The target is nuclear transport factor 2 from Hexamita inflata.

Target sequence: MNFDTLAQQFTQFYYSVFSVRQQRVTLINNYMPQCNAVYNGRLYKDHAGLNQLFSARFALGDLQINPTSICACPAGDAVMINVLGNLVEQTGLRAIFSQSFLLVGDGAGNFSIMSDIFAIEMLPEVQQQQMQ

Starting minibinder sequence: MKKEERKELRRYISRKLWEIEDELADILEEILKGDFSKEEKKEKIADNAKKFFEAIKKLFKEAKGNPEAQKLIKKFFKLIPDKLEDFTEEFIED

The predicted pose of the binder on its target:
């Protein structure tokens, strides 16, 4: 198993769907039914918790998501993926984020998210003047 | 308004809008978790929508003379109603 290739393919898929407001909620199907998702320290358990998270917190618009670092390592039979990046909201607000996924296999080459830790912080506007 | 004052005002406005987003998320989560009737959920959305629009109107006035900050605020005026309508259709009326 090339876990770096898996990480690149998974994150490309995940963020391509997550970035589109109306498609974002479909990612719930890629999580284990019994999963833990943490958003800035807030725990959302299982698919019911994910429904609350995606319905309430990712409310405004499409996103432009730019991963800047994607790392992976094996964790037993699972794969841990760590992502650093930045994003721009449809409003124009900018943020930096980190996200960690624990992917578990089903034995048939498919992977589902068992754990997800997402931390996001707004970027200051000072960089707007640096763009020349 | 001077260049440094425009930058500071944009940062202030951006921070306040970010706080409004987070507060909106808190309210919607409360509505989903609560044991409220359909009518109660709609009333909570309407009451909070009024609160958010008044806060945003205040920010727009504070952004007078700063077109970049006013542009950000205008997008919030548009996107928040769309989100509340989608949320109501998805989780309240159905």
């Amino acid at each position: 198993m090339n876990f770096d290739t898996l990480a690149q393919q998974f994150t490309q898929f995940y963020y391509s769907v997550f970035s589109v407001r109306q498609q974002r909620v479909t990612l719930i199907n890629n999580y284990m039914p019994q999963c833990n998702a943490v958003y800035n320290g807030r725990l959302y358990k299982d698919h019911a918790g994910l429904n609350q998270l995606f319905s309430a917190r990712f409310a405004l618009g499409d996103l432009q998501i730019n991963p800047t670092s994607i790392c992976a390592c094996p964790a037993g039979d699972a794969v841990m993926i760590n992502v650093l990046g930045n994003l721009v909201e449809q409003t124009g607000l900018r943020a930096i984020f980190s996200q960690s996924f624990l992917l578990v296999g089903d034995g048939a080459g498919n992977f589902s998210i068992m754990s997800d830790i997402f931390a996001i912080e707004m970027l200051p506007e000072v960089q707007q003047q640096q763009m020349q | 308004m001077k260049k440094e004052e425009r930058k500071e005002l944009r940062r202030y406005i951006s921070r306040k809008l970010w706080e409004i987003e987070d507060e909106l998320a808190d309210i919607l989560e409360e509505i989903l978790k609560g044991d409220f009737s359909k009518e109660e959920k709609k009333e909570k959305i309407a009451d909070n929508a009024k609160k958010f629009f008044e806060a945003i109107k205040k920010l727009f006035k504070e952004a007078k003379g700063n077109p970049e900050a006013q542009k950000l605020i205008k997008k919030f005026f548009k996107l928040i109603p769309d989100k509340l309508e989608d949320f109501t259709e998805e989780f309240i009326e159905d």

Nothing here comes from a binding measurement; every structure and outcome is a computed prediction.

Is binding to the target preserved, improved, or reduced following the binder substitutions L32M and L79Y? Improved, by prediction. On the binder's first helix, L32 rests against target Q52, and the longer, flexible methionine reaches S55 as well. On the third helix, L79 lies against target Q90 and T91, while tyrosine keeps only T91. The methionine's wider reach may explain the gain, but neither substitution is tested alone. Both are carried forward.

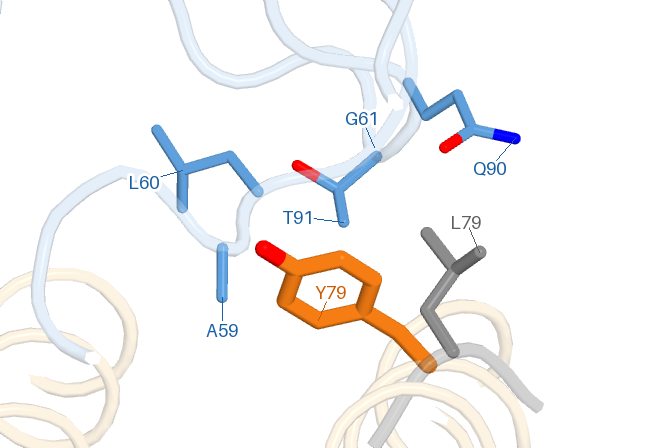
L79Y beside target A59, L60, G61, Q90 and T91, with the old side chain gray, the new one orange and the target's residues blue. Only one of the repeated predictions is pictured each time, with dashes for its possible hydrogen bonds; the description keeps to bonds found in a majority of the models.

How would you rate K7R, Y79V and K83S for affinity: positive, negative, or null? Positive, most likely, in the prediction. Binder K7 has no lasting contact, whereas arginine forms a salt bridge with target E125. Tyrosine 79 touches only target T91, but the compact valine fits against L60 and Q90 too. K83 leans on target A59, and serine instead hydrogen-bonds to that residue's backbone and touches L60. Smaller side chains may let the third helix settle against these target loops. All three join the best design so far.

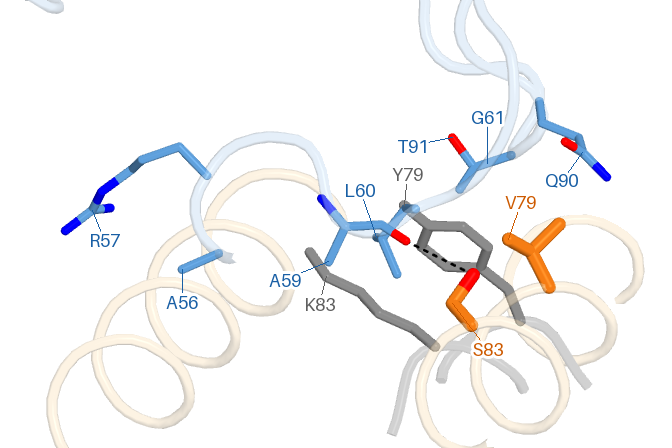
Y79V and K83S near target A56, R57, A59, L60, G61, Q90 and T91.

Is it true that L72F and K75R would impair recognition of the target? True, recognition is predicted to suffer badly. On the binder's third helix, L72 lies against target G92 and L93, and K75 against T91 and G92. The variant has no reliable binding position, so its contacts cannot be read. Glycine lets a partner come very close to the backbone, and larger side chains may not fit there. Both substitutions are dropped.

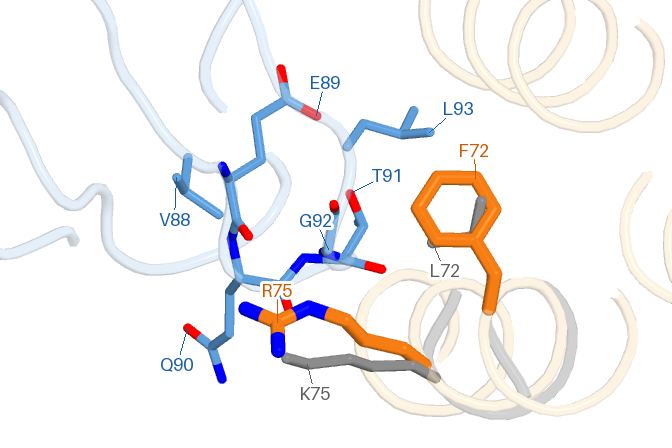
L72F and K75R beside target residues V88 through L93, with the variant laid onto the earlier design's pose.

With R11E and K33F, does binding hold, improve, or decline? It is predicted to decline. Binder position 11 keeps its contact with target P124, and the glutamate adds a hydrogen bond to the backbone of E125, though it brings like charges together. Phenylalanine 33 touches target S55 as well as the lysine's partner, Q52. Some contacts appear elsewhere, but binder L24, L28 and M32 lose target L60, A56 and N51, respectively. Charge repulsion or disturbed packing could be responsible, and the variant is set aside.

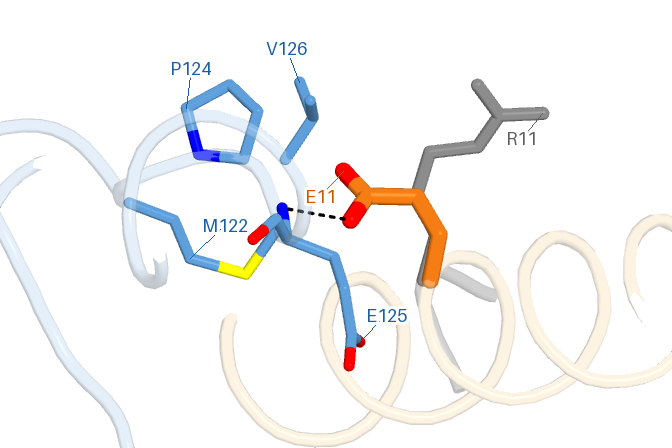
R11E near target M122, P124, E125 and V126.

Are D22E, K42V and K75R together positive, negative, or null for affinity? Strongly negative, most likely, as modelled. Binder D22 forms a salt bridge with target R57, K42 on the second helix has no steady partner, and K75 lies on target T91 and G92. After the substitutions, the binder cannot be placed with confidence. Suspicion falls on K75R, since both variants containing it fare so poorly, but it is never isolated. None is kept.

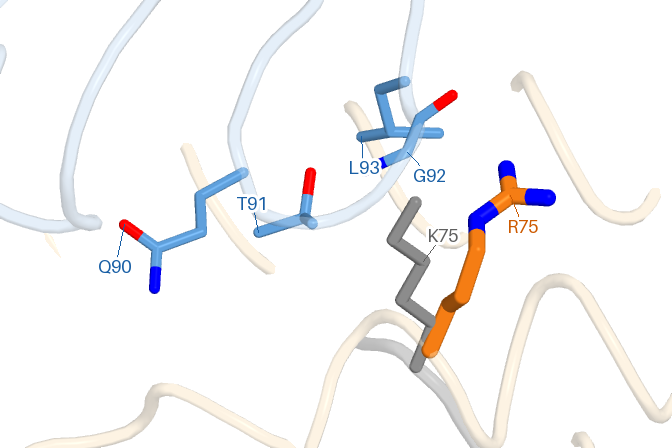
K75R beside target Q90, T91, G92 and L93, with the variant laid onto the earlier design's pose.

Suppose someone claims that R15Y and L17F would impair recognition. Is the claim true? True, and the predicted loss is large. On the binder's first helix, R15 rests on target M122 and L17 on target L93. Aromatic rings might seem to suit such hydrophobic partners, yet no dependable complex emerges. Broad, rigid rings may fit less easily than the side chains they replace. The best design so far stays as it is.

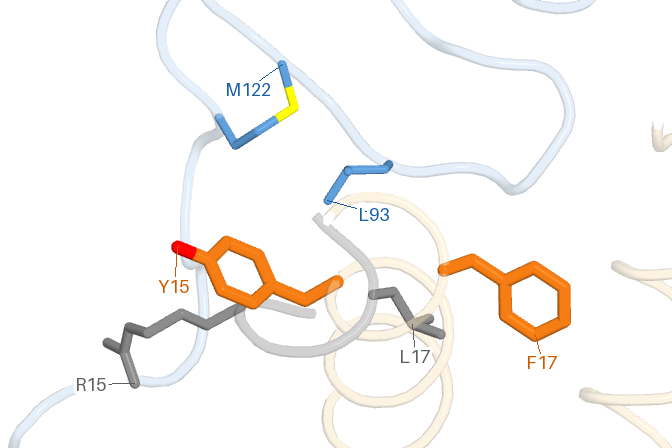
R15Y and L17F with target L93 and M122.

Following V79I and F87L, is binding preserved, improved, or reduced? Greatly reduced, by prediction. Isoleucine at binder position 79 touches target L60, Q90 and T91, just as valine does. F87 only grazes target R21 and S55, and leucine only grazes A59. Binder K75 loses target G92, but these small changes do not explain so large a drop. The pair is discarded.

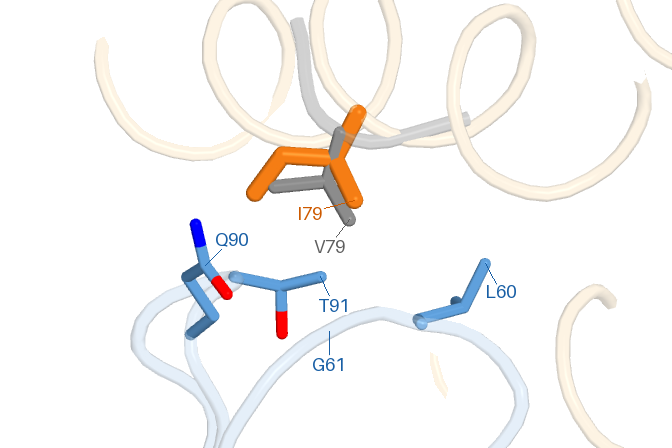
V79I among target L60, G61, Q90 and T91.

What rating do R11P and L17V earn for affinity: positive, negative, or null? Very negative, most likely, in the model. Binder R11 lies against target P124 and L17 against target L93, and the variant yields no trustworthy arrangement to compare. Proline lacks the backbone NH that a helix needs, while valine is shorter than leucine and less suited to helices. Either could unsettle the first helix, and neither is kept.

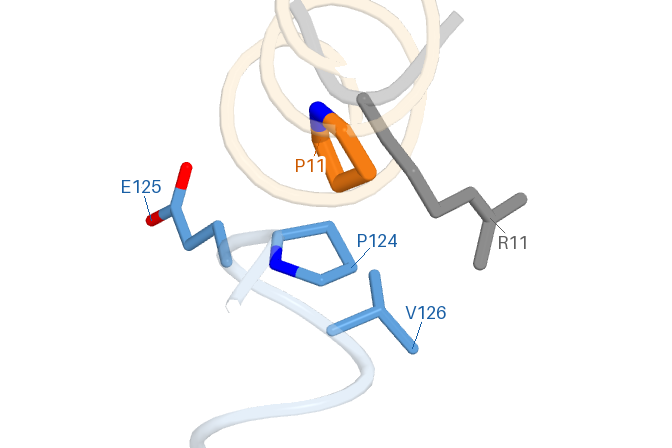
R11P near target P124, E125 and V126, with the variant laid onto the earlier design's pose.

Would D86L and E90Y impair recognition of the target? Yes, a severe impairment is predicted. Late in the binder's third helix, D86 hardly meets target R21, while E90 forms a salt bridge with it. The leucine now rests on target R21 and Q22, and the tyrosine on V25. The salt bridge is gone, however, and binder L24 and K75 lose target L60 and G92. The new packing apparently cannot make up for these losses, so both acidic residues stay.

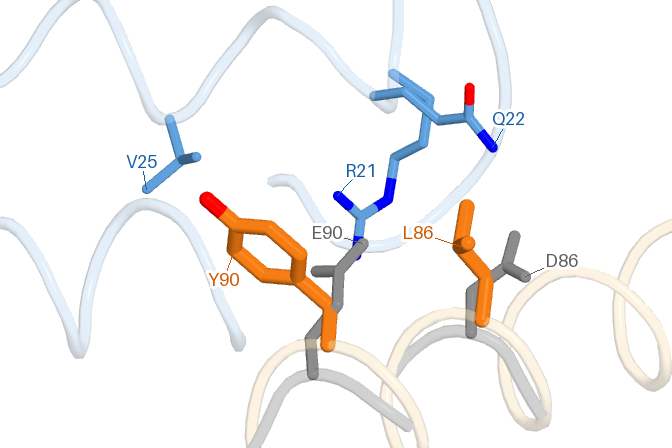
D86L and E90Y facing target R21, Q22 and V25.

Do R10M and E21K leave binding preserved, improved, or reduced? Improved, the prediction says. Binder E21 touches target L60 but sits close to another negative charge, target E89. Lysine keeps the L60 contact and turns that repulsion into a salt bridge. At binder position 10, methionine trades the arginine's salt bridge with target E125 for hydrophobic contact with V126. The charge reversal is the more obvious explanation, though the two are not separated. Both enter the best design so far.

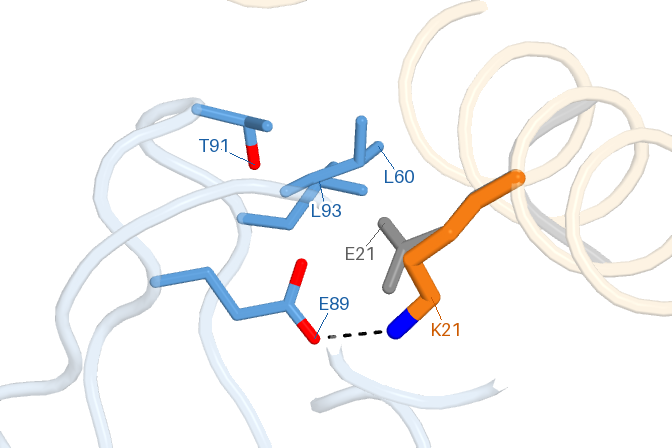
E21K with target L60, E89, T91 and L93.

Where do D22E and K78N fall for affinity: positive, negative, or null? Null, most likely, as computed. In the best design so far, binder D22 only brushes target Y39 and R57. The longer glutamate hydrogen-bonds to both and forms a salt bridge with R57. Position 78 has no steady partner as either lysine or asparagine. The added bonds bring no evident gain, perhaps because polar groups give up bonds to water to make them. Neither substitution is adopted.

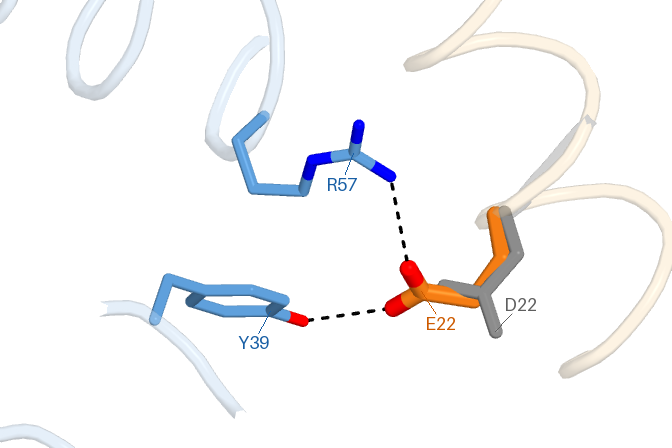
D22E beside target Y39 and R57.

True or not: R11E and K33G would impair recognition? Not true; predicted recognition stays about steady. Binder E11 again keeps the arginine's contact with target P124 and hydrogen-bonds to the backbone of E125. Glycine at binder position 33 nearly gives up the lysine's contact with target Q52. Since R11E is tolerated here, K33F looks the likelier cause of the earlier decline, although the binder has also changed at positions 10 and 21 since then. The variant is not carried forward.

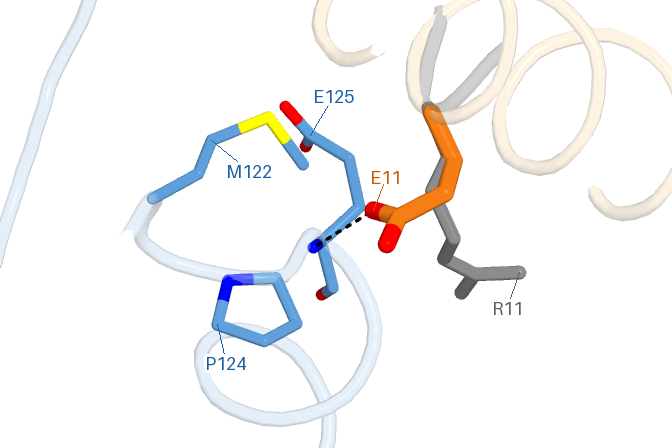
R11E with target M122, P124 and E125.

Is binding maintained, raised, or lowered by K75V and I80Y? Sharply lowered, in the prediction. Binder K75 lies along target T91 and G92, while I80 scarcely reaches target L60. The variant finds no convincing position on the target. Valine may be too short to replace the lysine's contact, or tyrosine too bulky for its surroundings. Every variant that replaces K75 fares poorly, though always with other substitutions present. Both original residues remain.

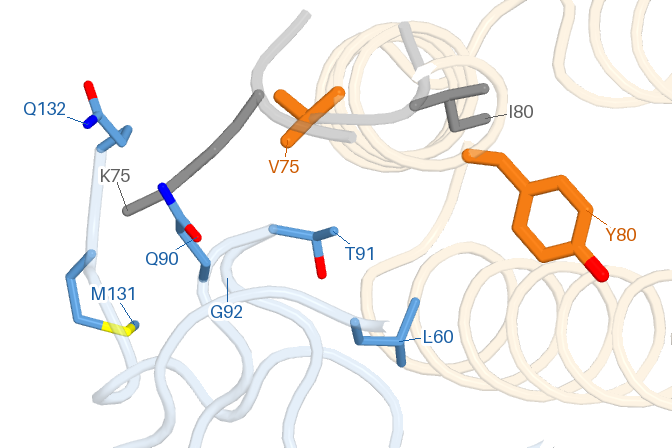
K75V and I80Y near target L60, Q90, T91, G92, M131 and Q132.

How should K21Q, E29T and V79M be rated for affinity? Heavily negative, most likely, going by the model. Binder K21 pairs with target E89, and V79 fits against target L60, Q90 and T91. Binder E29 hydrogen-bonds to target Y44, touches A56 and forms a salt bridge with R57. No credible complex is obtained for the variant. Glutamine and threonine are uncharged, so losing those salt bridges is a plausible cause, and the longer methionine may also crowd its site. All three are rejected.

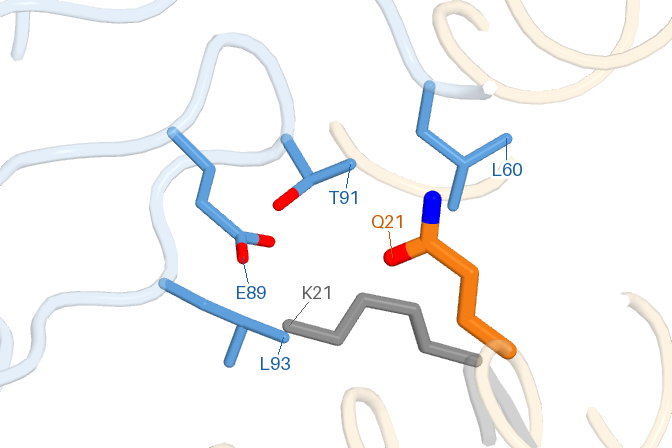
K21Q near target L60, E89, T91 and L93, with the variant laid onto the earlier design's pose.

Would it be true to say that R11K and R15M impair recognition? Not true; recognition is expected to hold about level. Binder position 11 touches target P124 before and after, and position 15 likewise keeps target M122. These contacts probably rely on a long, flexible side chain more than on arginine's charged tip, and both replacements supply one. The best design so far keeps its arginines.

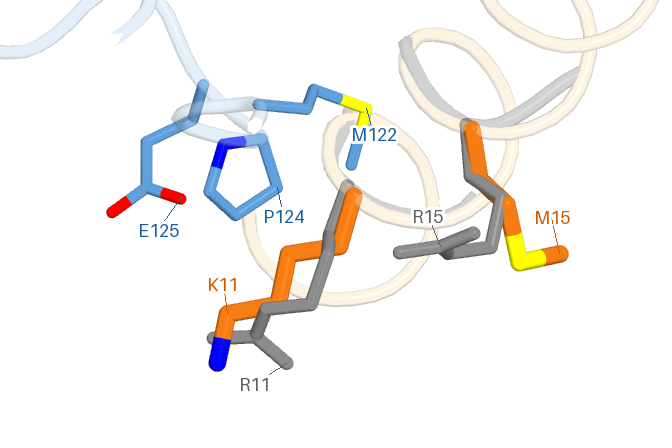
R11K and R15M against target M122, P124 and E125.

After K21M and V79S, is binding preserved, improved, or reduced? Reduced by a wide margin, as predicted. Methionine at binder position 21 still touches target L60 but cannot form the salt bridge with E89. The small, polar serine at 79 loses target L60 and Q90 and only skims T91. Binder S14, W18 and K75 also lose target M122, I120 and G92, respectively. The result fits a need for both the charge and the hydrophobic filling, without showing which matters more. Neither substitution is retained.

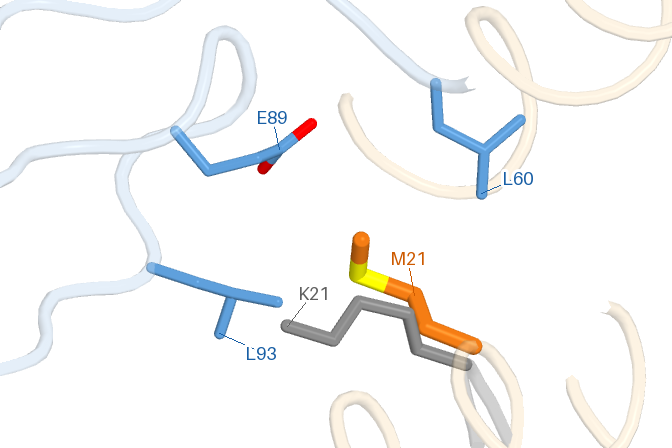
K21M beside target L60, E89 and L93.

Are E29Q, F87E and F91L positive, negative, or null for affinity? Strongly negative, most likely, and the modelled binder sits differently on the target. Binder Q29 hydrogen-bonds to target Q52 and R57, losing the glutamate's salt bridge with R57 and its contacts with Y44 and A56. Where F87 merely brushes target S55, glutamate now pairs with R57. Leucine at 91 loses the phenylalanine's contact with S55. Moving the negative charge from 29 to 87 may favor the altered placement. The variant is dropped.

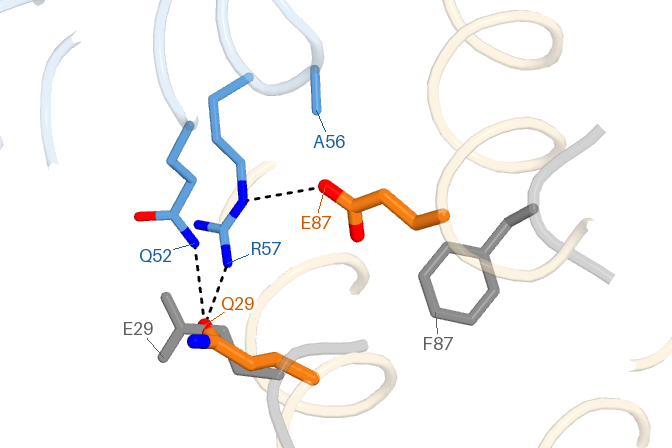
E29Q and F87E near target Q52, A56 and R57, with the old binder laid onto the new pose.

Is it true that E68P and F91I would impair recognition? Not true; the prediction is essentially unchanged. Binder E68 makes only glancing contact with target Q127 and Q128, as the proline does with Q129. Isoleucine at 91 keeps the phenylalanine's contact with target S55, which binder F87 now also reaches. An aromatic ring therefore seems unnecessary at 91. Neither substitution is taken up.

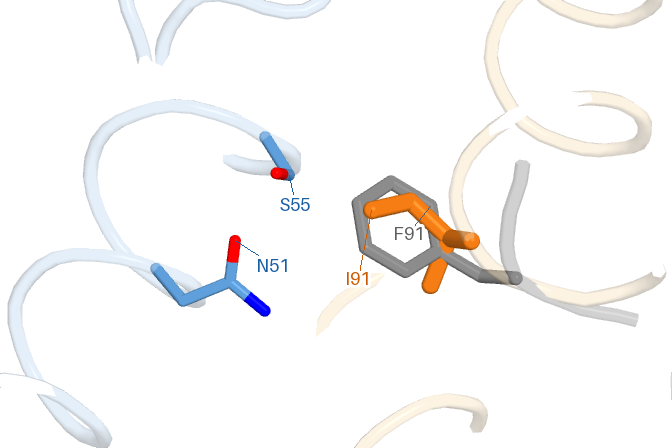
F91I beside target N51 and S55.

The best design overall differs from the start by K7R, R10M, E21K, L32M, L79V and K83S. It is predicted to bind far better than the starting design, and its interface is modelled with confidence.

Final sequence: MKKEERRELMRYISRKLWEIKDELADILEEIMKGDFSKEEKKEKIADNAKKFFEAIKKLFKEAKGNPEAQKLIKKFFKVIPDSLEDFTEEFIED

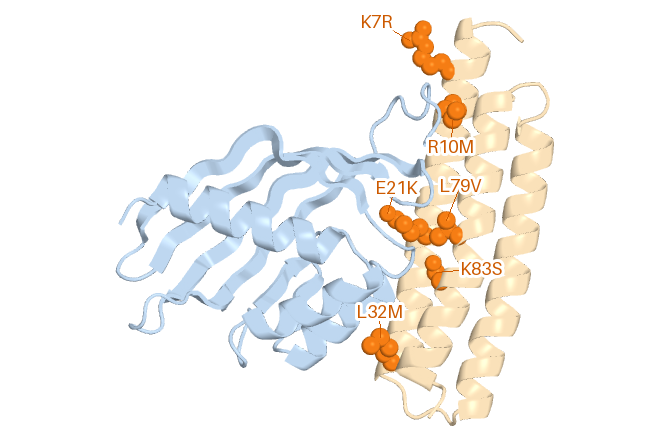
The whole final complex, with the target pale blue, the binder pale orange and the side chains that differ from the start as orange spheres.

What, then, does this target want from a binder? The predictions favor a hydrophobic center, with binder W18 against target L93, A95, I120 and M122, supported by L17 on L93, L24 on L60, and F76 on L60, T91 and L93. Along the target's loops they favor L72 and K75 beside G92, a compact valine at 79, and a serine at 83 that bonds to the backbone of A59. Methionine suits binder positions 10 and 32, facing target V126 and the stretch from N51 to S55.

Around that center, the predictions favor complementary charges: binder K21 opposite target E89, D26 opposite R42 and R57, E29 opposite R57, and E90 opposite R21. Binder positions 11, 15, 22 and 91 tolerate some substitutions without gain. Because every variant combines substitutions, the warnings are inferences: avoid neutralizing 21, 29 or 90, replacing K75, adding aromatic bulk at 15, 17, 33, 72 or 80, or putting proline within the first helix.